The starting design is an antibody Fv modelled against a DUF2188 domain-containing protein from Burkholderiaceae.

Target: MTTIYFVKTGAHYLCPGEDGDVGITPSIEEAGHFLSYEEAERAAREHADPGYQIITTILEQGPLGKA

Starting design: VH: QVQLVQSGAEVKKPGSSVKVSCKASGGSLSNSAISWVRQAPGQGLEWMGWIIPNNGKTNYAQKFQGRVIITADESSNTAYMELNSLKSEDTAVYYCAKSPSIPFYGRPGYYLHPLDIWGQGTMVTVSS VL: DIVLTQTPLSLPVSLGDQASISCRSSQSLVNKYGRTNLHWYLQKPGQSPKLLIYKVSRRASGVPDRFSGSGSGTDFTLKISRVEAEDLGVYFCSQVGKGGLHTFGAGTKLELK

This is the structural model for those sequences.
């Protein structure tokens, strides 16, 4: 089990984007995952609007799994 | 902190080619995008292209399409820019520069800007 | 094809002056994510360019707060509240758009009167 973090900005989430930018998506299933609060917070400060939220969940995976 | 160290100055004849190297230290290039930017004497900055070393994907400015080849070797932590069919107007300082990466788990994002770390530059002189 | 036009091309100042540099884009720089990827670089004499301001108004690490960036859409401004000797050099604005394509302005040389 791994705790993961998302960045919510308004009704959207930060995700991998196009054209070399950080994207946004309304779909939590497409949201980019961070492995630490600090990484999510740094990305949120750089790429999300003020009032963003850091949301946590547990990602079920094996010891060497991936998302 | 990552530092980018470039190969030394070169003097070339018209019609030849040059290959400039850009070696990273203090970190890996594999999660960074690398751009090449040149500056002719007394002139401004001109973006040539970028590479994503992780997958080898490139994009080039239209002006250089067909003449420039940007590559990377992850094992040596080095990016390269090769410019073919040199002309006197290609005389310039050639810079490599990296952009930050975004640490998405399992699906790394490729952030192509800003250019936050620059190499020292390589003077390439093209003369008869 | 996006063109960035900087004015002035040369800006003579005295130390302690306020300086203002303009960058105008031929098209809106607001992308599909609502962001504006307009950056400023400083190239001091004999040195490589260095990131100064990114995303219109954000100072890069180590950049003093006398530097500020502003603007939206097509019109952008870099201001230096009190010019110091270390601020002399050439300032370039830059944008990154579709395909990750970079464009630079022609540069503004900040120099002593």
């Amino acid at each position: 089990m791994t705790t993961i973090y998302f960045v919510k900005t308004g009704a959207h989430y930060l995700c991998p984007g196009e054209d070399g930018d950080v994207g946004i998506t309304p779909s939590i299933e497409e949201a980019g995952h961070f492995l630490s609060y600090e990484e999510a917070e740094r990305a949120a400060r750089e790429h999300a609007d003020p009032g963003y939220q850091i949301i946590t969940t547990i990602l079920e995976q094996g010891p060497l799994g991936k998302a | 902190q990552v530092q980018l160290v470039q190969s030394g100055a070169e003097v070339k004849k018209p019609g030849s080619s040059v290959k400039v190297s850009c070696k990273a230290s203090g970190g890996s290039l594999s999660n960074s995008a690398i751009s090449w930017v040149r500056q002719a004497p007394g002139q401004g900055l001109e973006w040539m292209g970028w590479i994503i070393p992780n997958n080898g994907k490139t994009n080039y400015a239209q002006k250089f399409q067909g003449r420039v080849i940007i590559t990377a070797d992850e094992s040596s932590n080095t990016a390269y820019m090769e410019l073919n069919s040199l002309k006197s107007e290609d005389t310039a300082v050639y810079y490599c520069a990296k952009s930050p990466s975004i640490p998405f788990y399992g699906r790394p994002g490729y952030y192509l800007h800003p250019l936050d770390i620059w190499g020292q530059g390589t003077m390439v002189t093209v003369s008869s | 094809d996006i063109v960035l036009t900087q004015t002035p091309l040369s800006l003579p100042v005295s130390l302690g002056d306020q300086a203002s540099i303009s960058c105008r884009s031929s098209q809106s720089l607001v992308n599909k994510y609502g962001r504006t990827n307009l950056h400023w670089y400083l190239q001091k004499p004999g040195q490589s360019p260095k990131l100064l301001i990114y995303k219109v108004s954000r100072r890069a690490s180590g950049v003093p707060d006398r530097f500020s960036g502003s603007g939206s859409g097509t019109d952008f401004t870099l201001k230096i509240s009190r010019v110091e000797a270390e601020d002399l050099g050439v300032y370039f604005c830059s944008q990154v758009g579709k395909g990750g394509l970079h464009t630079f302005g022609a540069g503004t040389k900040l120099e002593l009167k």

Every structure and every verdict on binding here comes from computation, with no experiment behind it. Residues marked HC (heavy chain) or LC (light chain) are the antibody's, numbered sequentially along each chain; unmarked residues are the target's.

CDR-H3 lies across the target, with HC Phe104 against Leu14, Cys15, Pro16, Gly32 and Phe34. CDR-L1 meets the acidic stretch around Glu18 and Asp21, while CDR-L2 reaches the helix ending at His47. Each trial modifies the best design so far, called the parent.

## Trial 1: LC 33

Changing LC tyrosine 33 to phenylalanine weakens the modelled interaction. This CDR-L1 tyrosine rests against Gly17, Asp21 and Gly23 and hydrogen-bonds to the Glu18 backbone. Its hydroxyl probably matters, though the variant cannot be placed reliably.

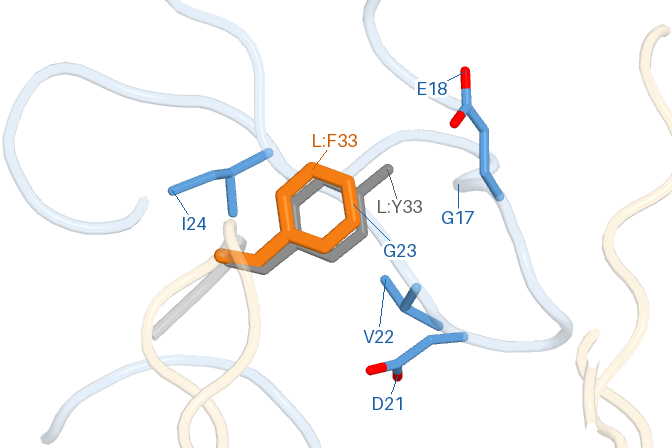
LC tyrosine 33 (gray) to phenylalanine (orange), with target Gly17, Glu18 and Asp21 in blue. Each close-up shows one of several predicted models, with close polar atoms joined by dashes; the text follows the consensus of the predictions, so the two can differ.

## Trial 2: LC 35

LC arginine 35 to leucine, in CDR-L1, makes the modelled interaction weaker. Arginine forms a salt bridge with Asp21 and hydrogen-bonds to the Val22 and His47 backbones. Leucine presumably offers too little in exchange, but its pose is uncertain.

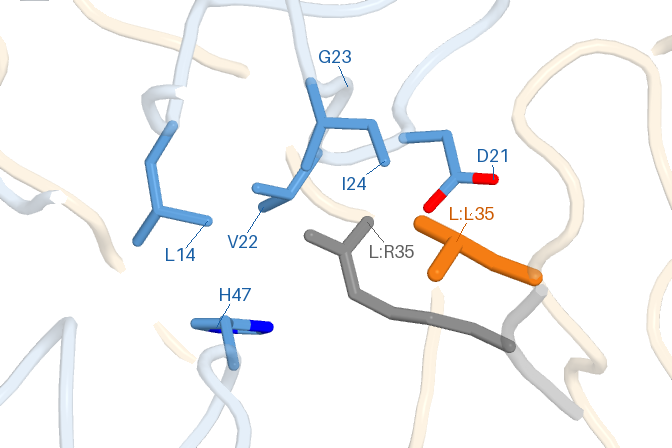
LC arginine 35 to leucine, with Asp21, Val22 and His47.

## Trial 3: LC 33 and 35

With LC tyrosine 33 to lysine and LC arginine 35 to lysine, the modelled interaction gets much weaker. No dependable pose emerges. Positive charge alone seems a poor replacement for the ring and guanidinium group, even beside acidic residues.

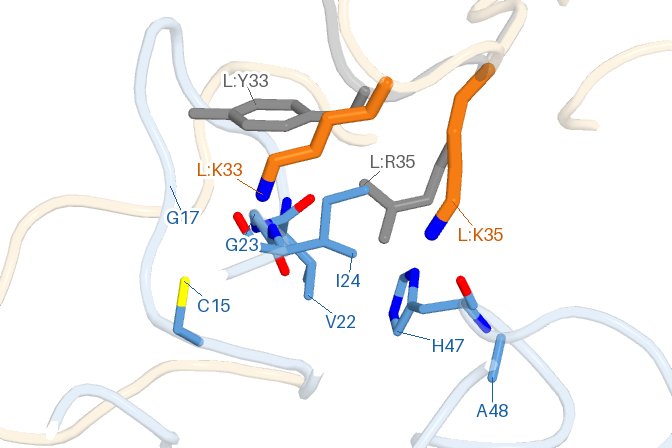
Lysines at LC 33 and 35, overlaid on the parent's pose, with Gly17, Val22 and His47.

## Trial 4: HC 104

The modelled interaction weakens on changing HC phenylalanine 104 to alanine. A methyl group cannot cover the ring's patch around Leu14 and Phe34, and it only grazes His33 and Leu35. Neighbouring HC Tyr105 also loses its backbone bond to His33.

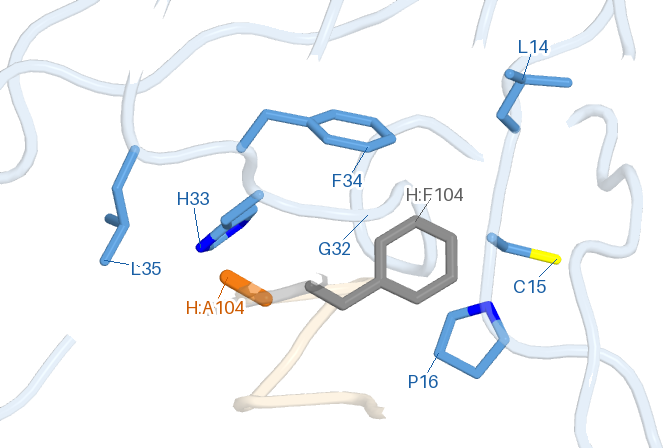
HC phenylalanine 104 to alanine, with Leu14, Pro16 and Phe34.

## Trial 5: HC 111 and LC 33

HC tyrosine 111 to tryptophan, together with LC tyrosine 33 to alanine, greatly weakens the modelled interaction. In the parent's CDR-H3, HC Tyr111 lies against Asp21 and His47. Without a reliable pose, either added bulk there or the missing LC ring could be responsible.

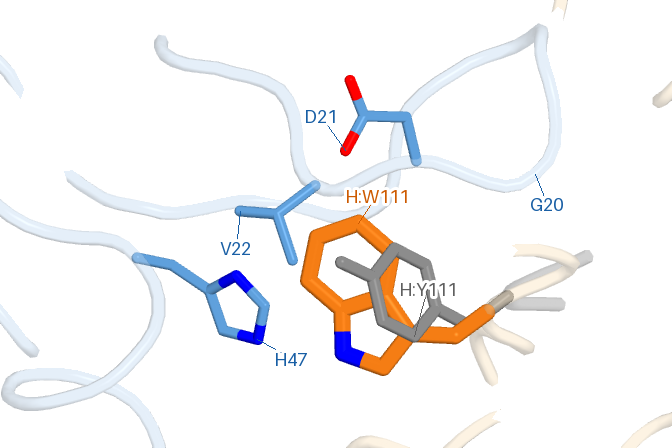
HC tyrosine 111 to tryptophan, with Asp21, Val22 and His47.

## Trial 6: HC 104

HC phenylalanine 104 to asparagine leaves the modelled interaction about the same, and the parent stays. The pose shifts: asparagine touches Leu35 and pairs with its backbone, while HC Arg107 and HC His113 gain hydrogen bonds. These may offset the lost aromatic packing.

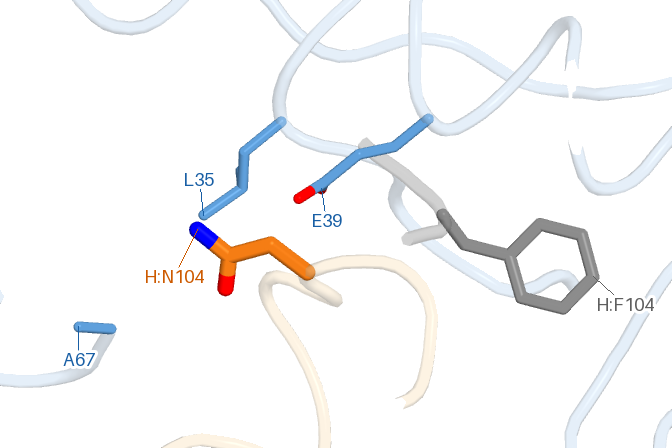
HC phenylalanine 104 to asparagine, with the parent overlaid on the new pose near Leu35 and Glu39.

## Trial 7: HC 113 and LC 33

Combining HC histidine 113 to asparagine with LC tyrosine 33 to alanine gives a weaker modelled interaction. Asparagine preserves the CDR-H3 bond to the Gly20 backbone, whereas alanine merely brushes Ile24. The missing tyrosine is the likelier cause.

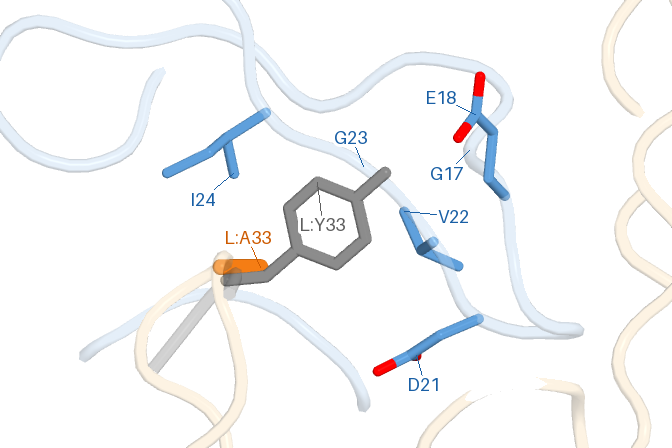
LC tyrosine 33 to alanine, with Gly17, Glu18 and Ile24.

## Trial 8: HC 105

After HC tyrosine 105 to valine, the modelled interaction is essentially unchanged, so tyrosine stays. Valine keeps the backbone bond to His33 and the packing against His33 and Leu35, and adds Phe34. A smaller hydrophobic side chain apparently suffices at this CDR-H3 position.

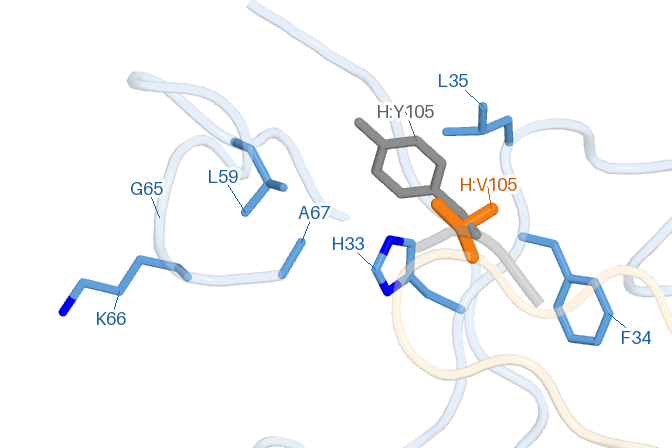
HC tyrosine 105 to valine, with His33, Phe34 and Leu35.

## Trial 9: HC 112 and LC 35

HC leucine 112 to valine and LC arginine 35 to phenylalanine strengthen the modelled interaction, and both enter the parent. In CDR-H3, valine holds Gly20 through its backbone, as leucine does. Phenylalanine gives up arginine's polar bonds and lies along Val22, Gly23 and Ile24, while HC His113 switches its bond from Gly20 to Asp21. A flat ring may suit this strand better than the leucine of trial 2, although neither substitution is tested alone.

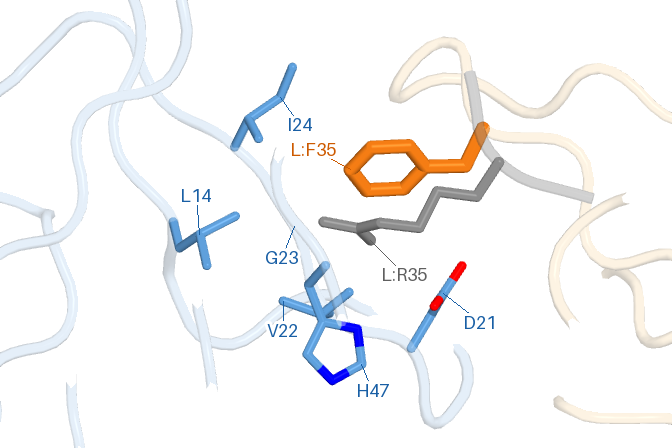
LC arginine 35 to phenylalanine, with Val22, Gly23 and Ile24.

## Trial 10: HC 102 and LC 58

HC isoleucine 102 to arginine plus LC arginine 58 to threonine leaves the modelled interaction far weaker. The CDR-H3 isoleucine nestles against Val22, Phe34 and His47; the CDR-L2 arginine bonds to the backbone of Arg45, Glu46 and Ala48. Burying a charge and releasing the helix end could both hurt, but the pose is unresolved.

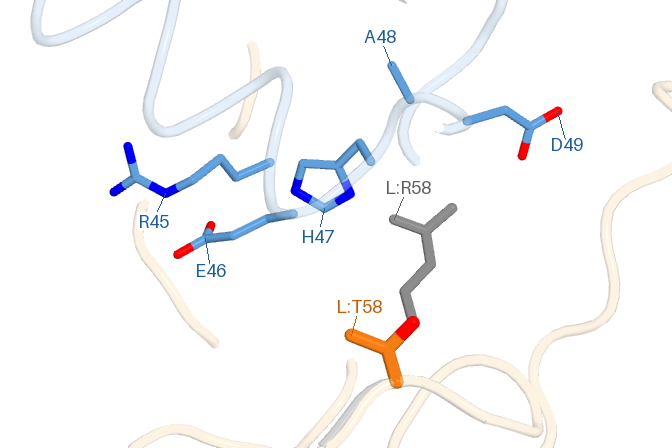
LC arginine 58 to threonine, overlaid on the parent's pose, with Arg45, Glu46 and Ala48.

## Trial 11: HC 109

Changing HC glycine 109 to phenylalanine makes the modelled interaction much stronger, and this variant becomes the parent. Glycine scarcely reaches Pro16 from CDR-H3, whereas the ring covers Pro16, Asp21 and Val22. Filling this space apparently outweighs a lost backbone bond from LC Gly99 to Asp19.

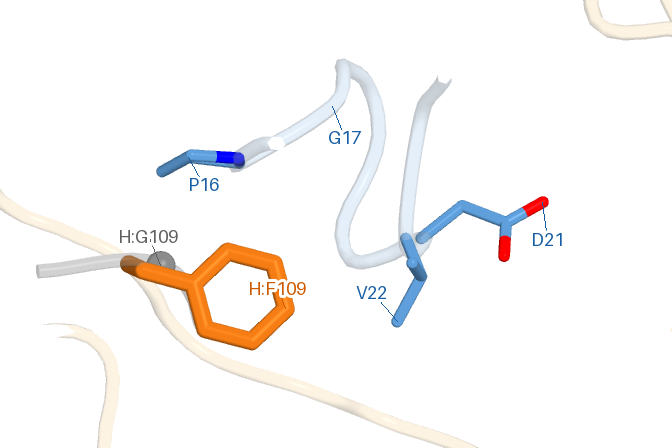
HC glycine 109 to phenylalanine, with Pro16, Asp21 and Val22.

## Trial 12: HC 105

HC tyrosine 105 to arginine sharply weakens the modelled interaction. The His33 contacts survive, but Leu35 packing disappears, as does a backbone bond between LC Gly100 and Asp19. Since tyrosine and valine both touch Leu35, hydrophobic contact there seems important.

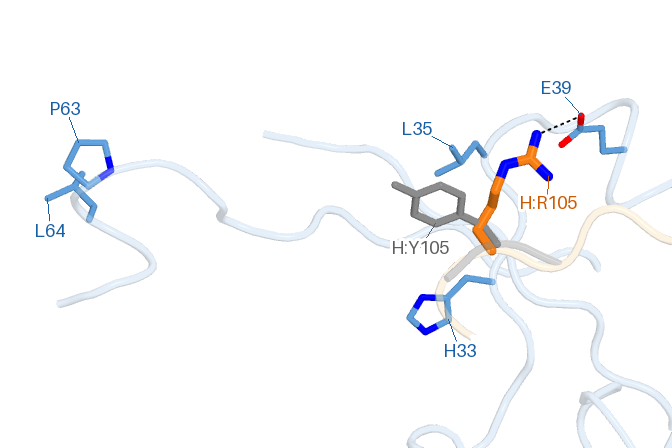
HC tyrosine 105 to arginine, with His33 and Leu35.

## Trial 13: HC 102 and LC 33

With HC isoleucine 102 to phenylalanine and LC tyrosine 33 to leucine, the modelled interaction becomes far weaker. The larger ring may crowd Val22, Phe34 and His47, and leucine lacks a hydroxyl for Glu18. No trustworthy pose distinguishes these explanations.

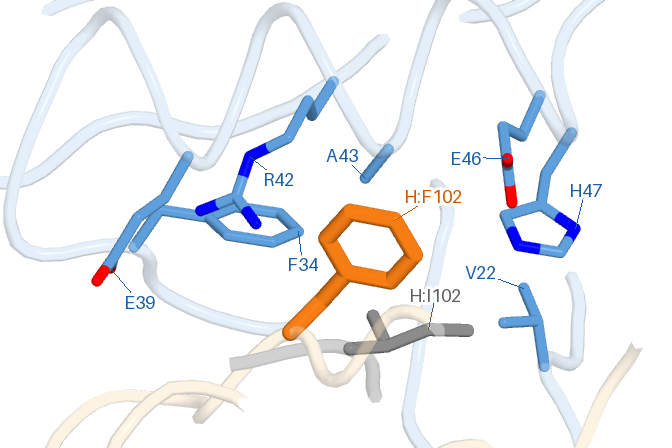
HC isoleucine 102 to phenylalanine, with Val22, Phe34 and His47.

## Trial 14: HC 109 and LC 55

Pairing HC phenylalanine 109 to isoleucine with LC lysine 55 to tyrosine greatly weakens the modelled interaction. This removes both the ring over Pro16 and Val22 and the CDR-L2 amine that bonds to His47. Either may matter, and the variant's placement is uncertain.

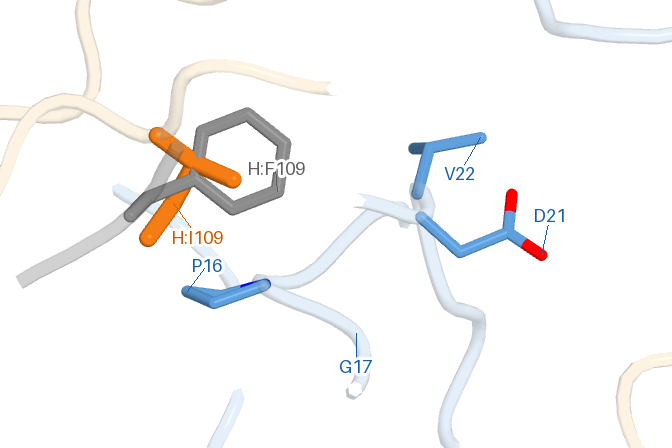
HC phenylalanine 109 to isoleucine, with Pro16, Asp21 and Val22.

## Trial 15: HC 109 and 112

HC phenylalanine 109 to arginine and HC valine 112 to leucine yield a much weaker modelled interaction. Arginine touches only Pro16, forming no salt bridge with Asp21. Leucine retains the Gly20 contacts, so suspicion falls mainly on the lost ring.

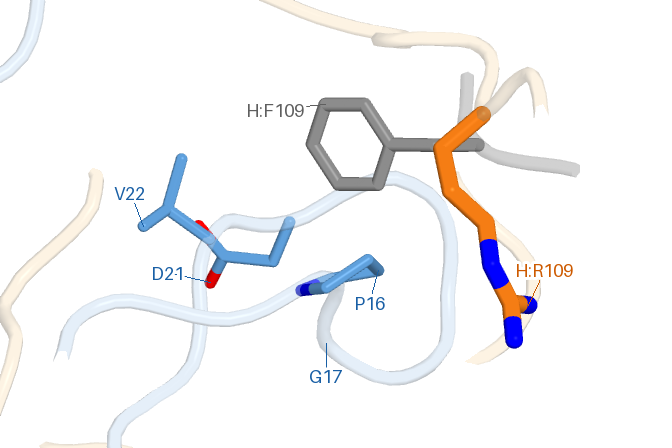
HC phenylalanine 109 to arginine, with Pro16, Asp21 and Val22.

## Trial 16: HC 107 and LC 99

After HC arginine 107 to threonine in CDR-H3 and LC glycine 99 to alanine in CDR-L3, the modelled interaction is far weaker. Threonine still touches Pro16 but lacks arginine's bond to the Glu30 backbone, and HC Phe104 loses Leu14. Alanine gains a backbone bond to Asp19, so the contacts only partly explain so large a drop.

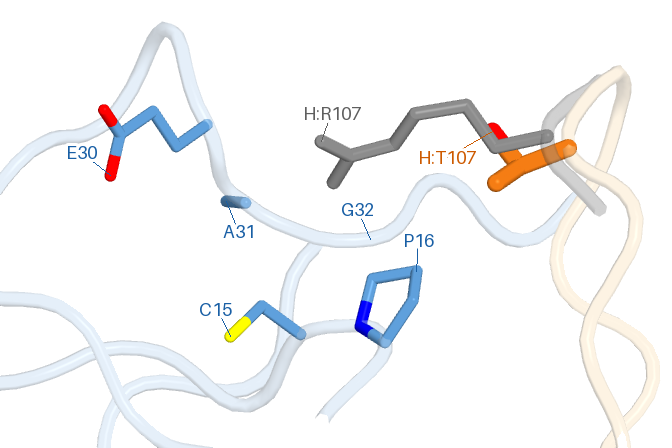
HC arginine 107 to threonine, with Pro16 and Glu30.

## Trial 17: HC 104 and LC 58

HC phenylalanine 104 to tryptophan with LC arginine 58 to valine weakens the modelled interaction severely. Tryptophan keeps phenylalanine's partners, but valine makes no lasting contact, and LC Tyr54 leaves Glu46. Releasing the helix end is a plausible cause, although tryptophan's bulk may contribute.

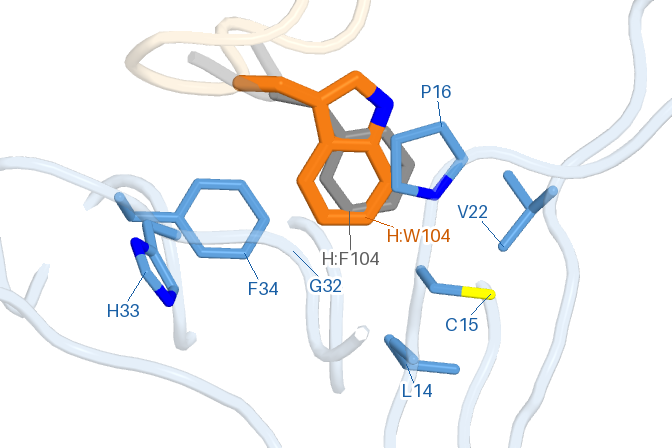
HC phenylalanine 104 to tryptophan, with Leu14, Pro16 and Phe34.

## Trial 18: HC 104 and 109

Changing HC phenylalanine 104 to tyrosine and HC phenylalanine 109 to isoleucine makes the modelled interaction much weaker. Tyrosine contacts only Gly32 and His33, perhaps because its hydroxyl fits the hydrophobic patch poorly. Isoleucine reaches only Pro16, so packing shrinks at both positions.

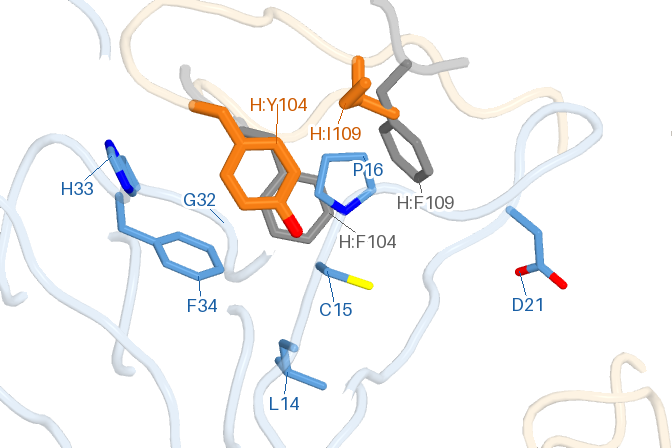
HC phenylalanine 104 to tyrosine and HC phenylalanine 109 to isoleucine, with Pro16, Asp21 and Phe34.

## The resulting design

The best design comes from trial 11 and carries HC glycine 109 to phenylalanine, HC leucine 112 to valine and LC arginine 35 to phenylalanine. Its modelled interaction is much stronger than the starting design's, and its interface is predicted with confidence.

Final design: VH: QVQLVQSGAEVKKPGSSVKVSCKASGGSLSNSAISWVRQAPGQGLEWMGWIIPNNGKTNYAQKFQGRVIITADESSNTAYMELNSLKSEDTAVYYCAKSPSIPFYGRPFYYVHPLDIWGQGTMVTVSS VL: DIVLTQTPLSLPVSLGDQASISCRSSQSLVNKYGFTNLHWYLQKPGQSPKLLIYKVSRRASGVPDRFSGSGSGTDFTLKISRVEAEDLGVYFCSQVGKGGLHTFGAGTKLELK

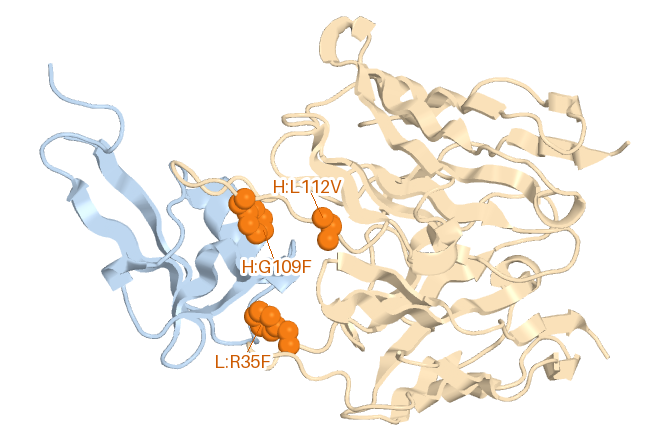
The final complex, with the target pale blue, the binder pale orange and the substituted side chains as orange spheres.

## What this target wants

The predictions favor aromatic packing over the target's strands. The clearest case is phenylalanine at HC 109, covering Pro16, Asp21 and Val22. Phenylalanine also suits HC 104, where asparagine matches it only in a shifted pose, and LC 35, at least alongside valine at HC 112. HC 105 accepts tyrosine or valine against Leu35.

Around this core, the predictions favor side chains that hydrogen-bond to the target's backbone: tyrosine at LC 33 and, judging only from paired substitutions, arginine at LC 58 and HC 107. Similarly paired evidence supports keeping isoleucine at HC 102. They disfavor trimming the central rings to aliphatic side chains, removing the LC Tyr33 hydroxyl, and putting positive charges at packing positions, however acidic the nearby surface is.